# Substitutions in a minibinder against a Campylobacter DUF177 domain-containing protein

Target sequence: MKIAFAKVANKNIDFELKDKNLNFSGILKRLDPKLVECLGKMKGEISYICDRCGCEMTLPVDQDVKLILSEGIYVDKENELSDTMEFFDGDIDLNEVFKSELEAFKSDYFYCENCRNL

Starting binder: NRLEMLKKKFNELMEKLKNLKEELPYLLIKGIISEEEHENIKKQIRKTFFQIQQTQKEIERVEAELAQ

Folding the sequences together gives this model.
Amino acid sequence: MKIAFAKVANKNIDFELKDKNLNFSGILKRLDPKLVECLGKMKGEISYICDRCGCEMTLPVDQDVKLILSEGIYVDKENELSDTMEFFDGDIDLNEVFKSELEAFKSDYFYCENCRNL
Amino acid sequence: NRLEMLKKKFNELMEKLKNLKEELPYLLIKGIISEEEHENIKKQIRKTFFQIQQTQKEIERVEAELAQ
Repeated sequence: MKIAFAKVANKNIDFELKDKNLNFSGILKRLDPKLVECLGKMKGEISYICDRCGCEMTLPVDQDVKLILSEGIYVDKENELSDTMEFFDGDIDLNEVFKSELEAFKSDYFYCENCRNL
Repeated sequence: NRLEMLKKKFNELMEKLKNLKEELPYLLIKGIISEEEHENIKKQIRKTFFQIQQTQKEIERVEAELAQ
């Protein structure tokens, strides 16, 4: 799903993406001529492999998302490690945002029910 | 050339992602990571993975151009 930066004007734009049992939804809000804020929630479940025993499990997901989406190079020097994503083709690609948030979430350490009790 | 440079950048980003993902479980198990450091590593993983997606997309675009 792509939304042009130019379409995010005075009114917020709602979005929703689904991947099986995982939902990514929220709003896009104009901050300034080159910056859009993404305020969303990634909620549902994914298939996962237990980090202790390696069994298949279902991992519940309920994550808030707050990102700055930049049209071009992000130049705000106050926050070098700010949570930003830069786009250079004039469009916001929400599929790429979704995949990146999921990858960061999955980098954590999760146990299946059997391993959680140890 | 441009394709070679993009593939090199892709490989560098993949190595960076691998290193970040290997470091995090070690630090979590040892209990030596603050919540702030944990979130910072996750931010770096998020940004690195996004950059990999952007680089792969550009590689595919350039390869399609050369095939025409």

All structures and outcomes here are computed predictions, not experimental measurements.

## The target-facing side of binder helix 2

Against the starting design, which is the first incumbent, Ile29→Leu + Phe49→Leu + Phe50→Leu is predicted to leave a far poorer binder. In the incumbent, Ile29 of helix 1 rests on target Tyr109. In helix 2, Phe49 covers target Lys99, Ser100 and Glu103, while Phe50 meets target Met85, Glu86, Phe87 and Glu96. The mutant cannot be placed reliably on the target. Reshaping these nonpolar contacts together may spoil the fit, but no single substitution can be blamed.

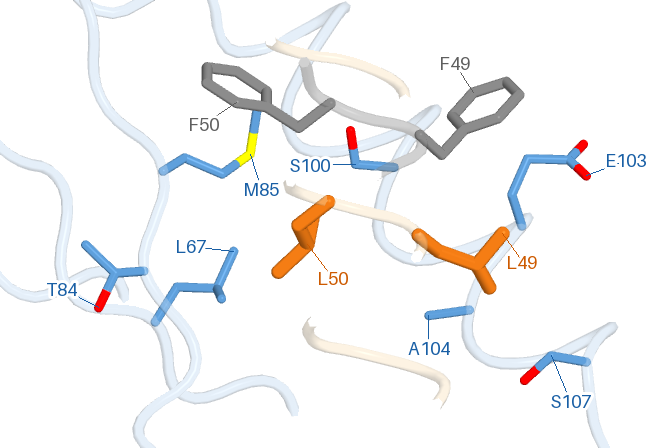
Phe49→Leu and Phe50→Leu near target Met85, Ser100 and Glu103, with old side chains in gray, new ones in orange and target residues in blue. These views use one predicted model apiece and draw its polar contacts as dashes; the discussion ignores those that don't recur across predictions.

The Gln54→Asn mutant looks like a worse binder than the incumbent in the prediction. Either amide at this helix 2 position only grazes target Glu86 and Glu96, so the contacts do not explain the loss.

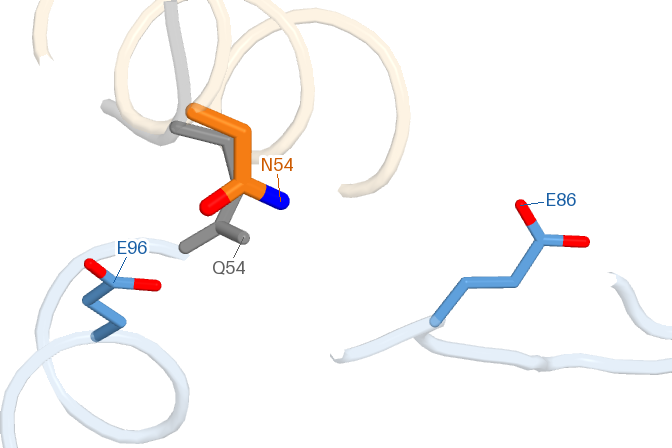
Gln54→Asn beside target Glu86 and Glu96.

With Asn40→Glu, predicted binding stays about where it was. Binder Asn40 lies against Leu81 in a target loop, whereas glutamate makes no lasting contact. That packing appears dispensable.

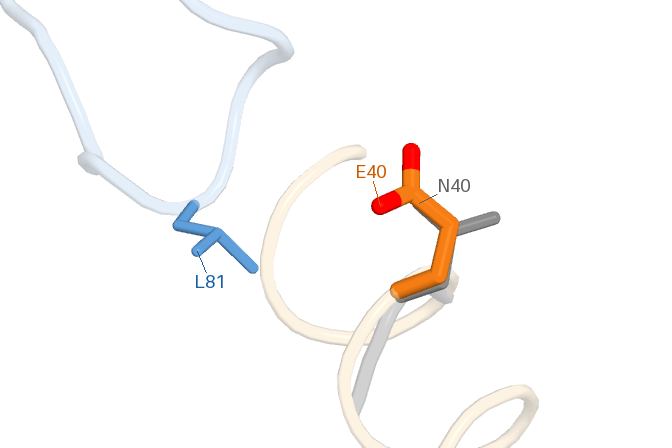
Asn40→Glu near target Leu81.

For Lys43→Asn + Phe49→Glu + Phe50→Tyr, we would expect binding far weaker than the incumbent's. Binder Lys43 normally rests on target Asp83, but the mutant has no dependable bound model. A glutamate at binder position 49 would replace an aromatic face with negative charge beside target Glu103, and the tyrosine would bring a hydroxyl toward target Met85 and Phe87. Either could be costly, though the effects are not separated.

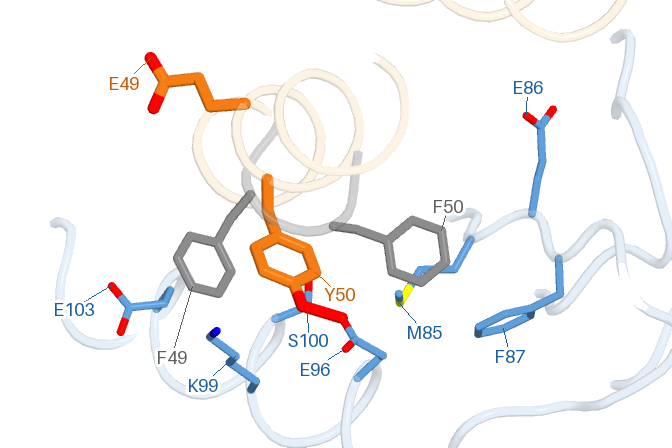
Phe49→Glu and Phe50→Tyr among target Met85, Phe87, Lys99 and Glu103.

By the model's reckoning, Lys47→Gln gives about as good a binder as the incumbent. The lysine brushes target Ser82 and Thr84, and the glutamine brushes target Asp83 and Thr84. Hydrogen bonds appear from binder Lys43 to the backbone of target Leu81 and Ser82, and from the binder Phe50 backbone to target Ser100, without evident benefit. The substitution is not retained.

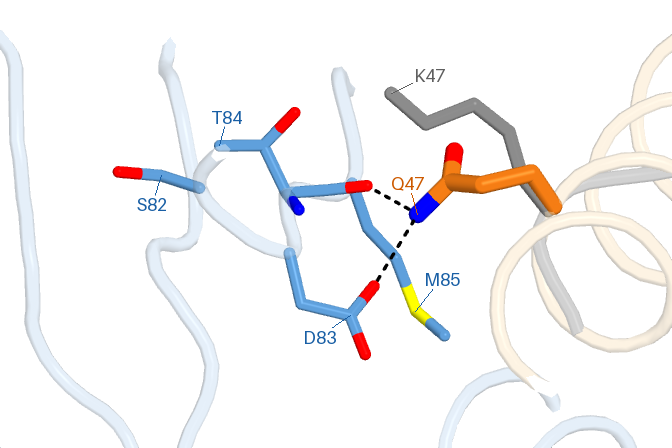
Lys47→Gln alongside target Ser82, Asp83 and Thr84.

Following Lys57→Tyr, the binder is predicted to bind more weakly. Binder Lys57 forms salt bridges with target Asp93 and Glu96, despite the like charge of target Lys2 nearby. Tyrosine makes only glancing contact with that lysine, and binder Gln53 also loses its hydrogen bond to the target Glu96 backbone. This acidic patch seems to call for a positive partner.

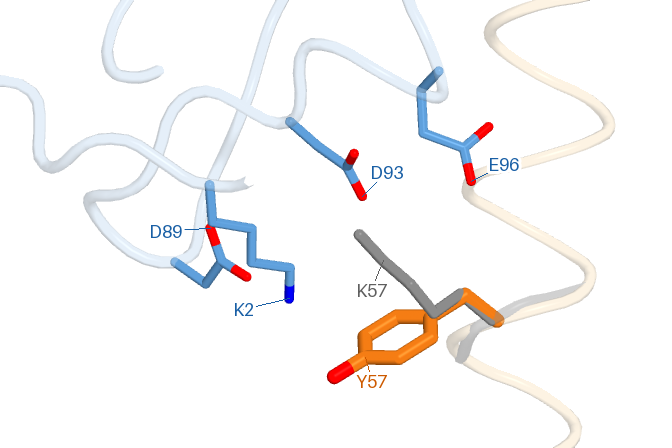
Lys57→Tyr near target Lys2, Asp93 and Glu96.

## Contacts around target Leu81, Met85 and Ser100

Against the incumbent, Phe50→Leu on its own is predicted to leave a better binder. Leucine keeps the packing on target Met85, Phe87 and Glu96, gives up Glu86, and hydrogen-bonds through its backbone to target Ser100. Binder Lys42 now packs against target Ala104, and binder Lys43 against target Leu81, to whose backbone it also hydrogen-bonds. A smaller hydrophobic side chain may let the helix seat more closely. This mutant becomes the incumbent, and it suggests that the earlier triple-leucine loss involved binder position 29 or 49.

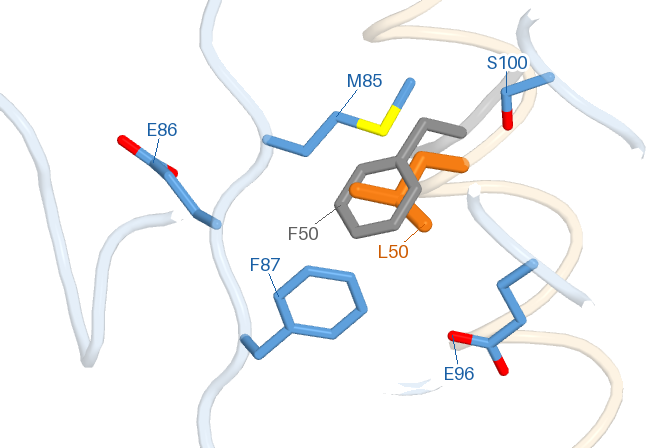
Phe50→Leu among target Met85, Phe87, Glu96 and Ser100.

The Gln53→Arg mutant looks, as modelled, like a much worse binder than the incumbent. Binder Gln53 packs on target Glu96 and Lys99 and hydrogen-bonds to the Glu96 backbone and to Ser100. Arginine trades those bonds for a salt bridge with Glu96, but brings its charge close to Lys99. Farther along, binder Lys47 loses its packing on target Leu81 and its hydrogen bonds to target Thr84. Repulsion and added bulk plausibly outweigh the new ion pair.

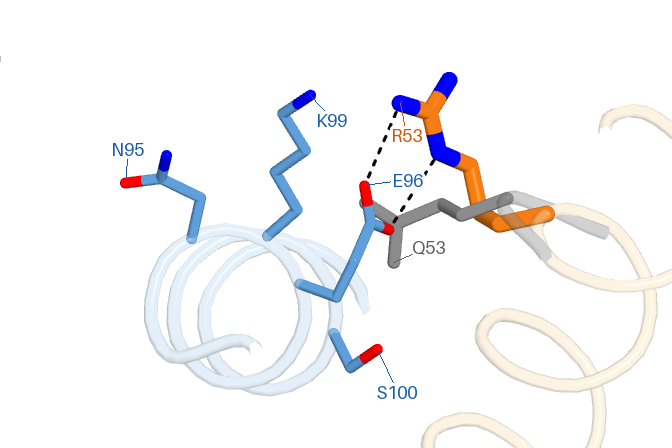
Gln53→Arg beside target Glu96, Lys99 and Ser100.

If Lys42→Pro + Lys43→Glu + Leu50→Asn is made, predicted binding falls sharply. No trustworthy complex emerges, and each substitution carries a chemical liability. Proline interrupts helical hydrogen bonding and removes the salt bridge from binder Lys42 to target Asp108. Glutamate would put a negative charge beside target Asp83, and asparagine a polar amide against target Met85 and Phe87. Their individual shares are unknown.

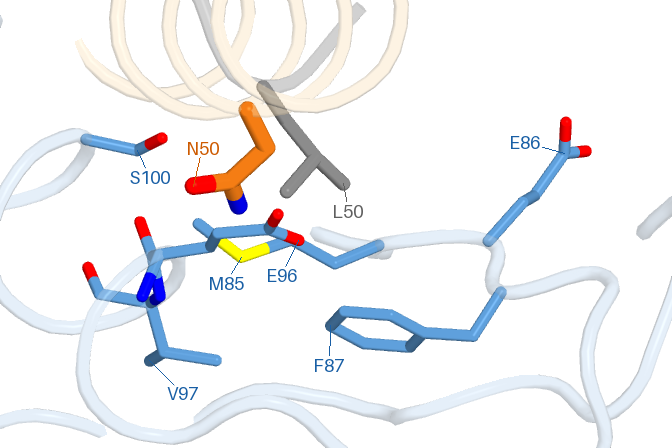
Leu50→Asn near target Met85, Phe87 and Glu96, with the mutant overlaid on the incumbent's pose.

For Lys43→Met, binding is expected to be weaker than the incumbent's. Methionine still lies against target Leu81 and Asp83, but cannot donate the lysine's hydrogen bond to the Leu81 backbone. Binder Gln44 and Lys47 also lose contact with Leu81, and Lys47 gains packing on target Thr84 while losing its bond to that residue's backbone. In this background, the lysine probably helps hold the target loop against the helix.

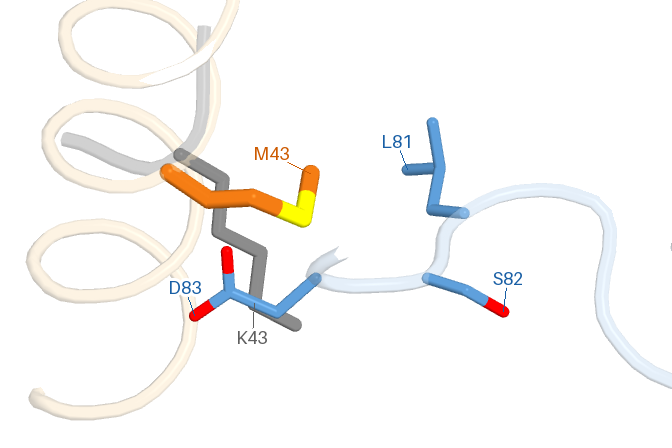
Lys43→Met against target Leu81, Ser82 and Asp83.

## Binder helix 1 and the edges of the interface

By the model's reckoning, Lys8→Thr + Pro25→Lys + Lys43→Met gives a stronger binder than the incumbent. Binder position 8 has no persistent target contact with either residue, and Met43 shows the same contact changes as it does alone. In helix 1, Pro25 only packs on target Tyr109, whereas Lys25 also reaches target Ser107, forms a salt bridge with Asp51, and hydrogen-bonds to Tyr48 and the Asp108 backbone. Binder Leu28 now settles on target Asp108 and Tyr109 as well. Since Lys43→Met alone is unfavorable, this new network is the likeliest source of the gain, although Pro25→Lys is not isolated. All three substitutions pass into the new incumbent.

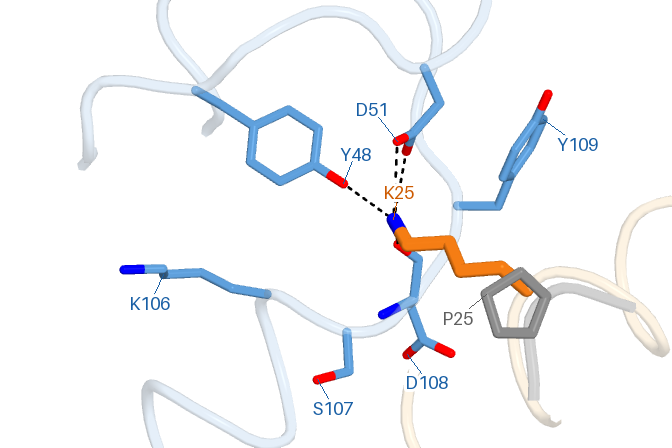
Pro25→Lys among target Tyr48, Asp51, Asp108 and Tyr109.

Following Lys57→Trp, modelled binding is much weaker. Like tyrosine, tryptophan forfeits the salt bridges to target Asp93 and Glu96 and only skims target Lys2. An uncharged ring, even a larger one, appears to be no replacement for the ion pairs.

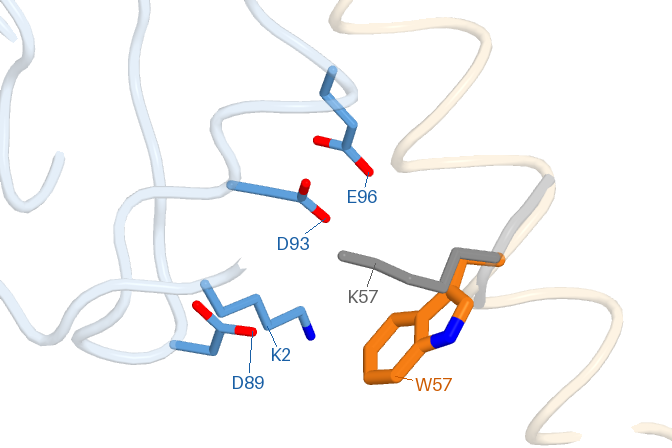
Lys57→Trp near target Lys2, Asp93 and Glu96.

Against the incumbent, Lys21→Gln + Glu22→Gly + Glu39→Ala is predicted to leave a better binder. In helix 1, Gln21 replaces the lysine's packing and salt bridge on target Glu103 with hydrogen bonds to Glu103 and Ser107. Binder positions 22 and 39 have no regular target contact before or after, and packing is lost between binder Arg46 and target Ser100 and between binder Lys47 and target Thr84. The amide may suit this site, or removing the glutamates may ease long-range repulsion from an acidic target surface. The mutant cannot distinguish these explanations, and it becomes the incumbent with all three substitutions.

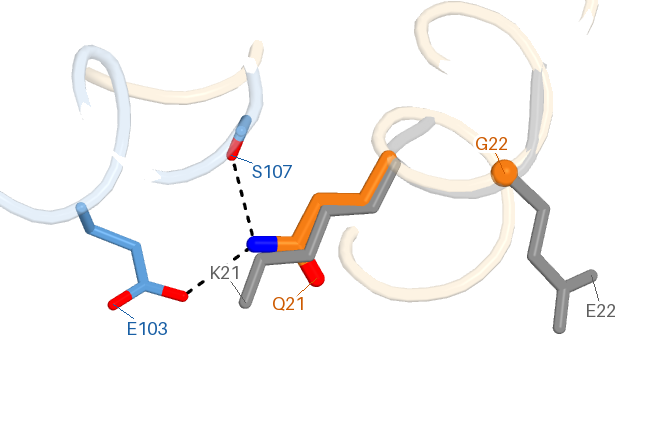
Lys21→Gln and Glu22→Gly, shown with target Glu103 and Ser107.

The Asn40→Trp mutant looks like neither a better nor a worse binder than the incumbent in the model, and is not kept. Binder Asn40 by now only brushes target Leu81, and tryptophan finds no stable partner. Binder Met43 and Lys47 lose their contacts with target Ser82 at no clear cost. As with glutamate, the result suggests that binder position 40 is peripheral.

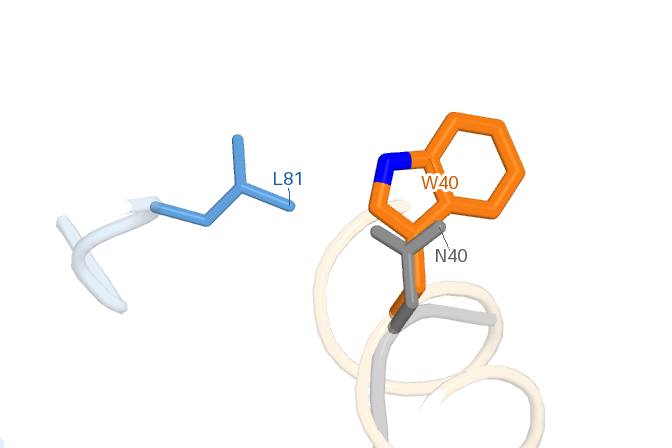
Asn40→Trp near target Leu81.

## Binder helix 2 opposite target Glu96 and Lys99

With Gln53→Leu, predicted binding holds roughly steady, so the incumbent stands. Leucine preserves the packing on target Glu96 and Lys99 but lacks the hydrogen bonds to the Glu96 backbone and Ser100. Those bonds thus seem replaceable, which points to charge or size as the trouble with arginine here.

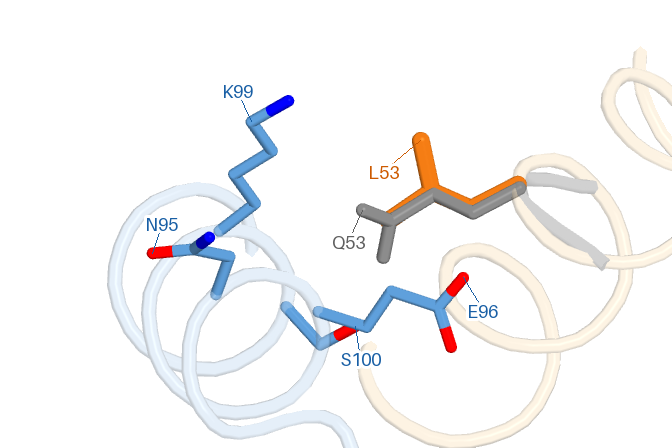
Gln53→Leu beside target Glu96, Lys99 and Ser100.

For Lys47→Arg + Phe49→Leu + Lys57→Glu, we would expect binding far weaker than the incumbent's. The mutant yields no credible bound arrangement. Arginine alters the donor that hydrogen-bonds to target Thr84 and the Ser82 backbone, and leucine offers less surface to target Lys99, Ser100 and Glu103. Glutamate would face target Asp93 and Glu96 with like charge. That reversal is a natural suspect given the other results at binder position 57, but it is not tested alone.

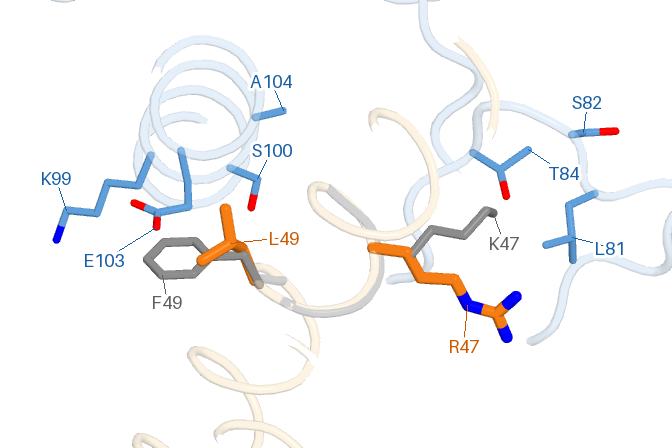
Phe49→Leu and Lys47→Arg near target Ser82, Thr84, Lys99 and Glu103, with the mutant overlaid on the incumbent's pose.

## The interface as a whole

The best design overall carries Lys8→Thr + Lys21→Gln + Glu22→Gly + Pro25→Lys + Glu39→Ala + Lys43→Met + Phe50→Leu. It is predicted to bind far better than the starting design, with a confidently modelled interface.

Final binder: NRLEMLKTKFNELMEKLKNLQGELKYLLIKGIISEEEHANIKMQIRKTFLQIQQTQKEIERVEAELAQ

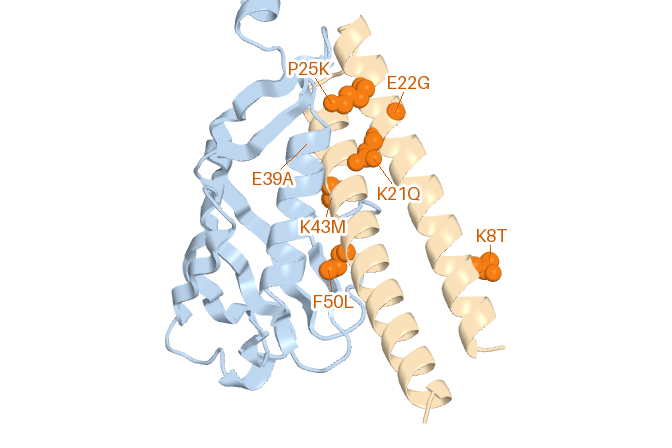
The whole final complex, with the target in pale blue, the binder in pale orange and side chains that differ from the start as orange spheres.

The predictions favor a binder with a hydrophobic center on helix 2, flanked by positive charges. At binder position 50, leucine is preferred to phenylalanine against target Met85 and Phe87. Phe49 is prudent to keep over target Lys99, Ser100 and Glu103, since every mutant replacing it fares much worse, though always alongside other substitutions. Binder position 53 accepts uncharged glutamine or leucine. Among the charges, Lys57, paired with target Asp93 and Glu96, has the firmest support. Binder Lys42 pairs with target Asp108, and binder Arg46 with target Asp83 and Glu101, but neither is tested singly.

On helix 1, the favored combinations place lysine at position 25 to reach target Tyr48 and Asp51, and glutamine at 21 for target Glu103 and Ser107, with binder Leu28 and Ile29 against target Tyr109. Binder position 40 tolerates very different side chains, and 47 accepts glutamine in the starting design. Binder Met43 is carried along with other changes, and the direct comparison favors lysine there.

The predictions argue against aromatic residues at binder position 57, arginine at 53 and asparagine at 54. Less directly, they also discourage proline at 42, asparagine at 50, and acidic side chains at 43, 49 or 57, which would face the target's own carboxylates.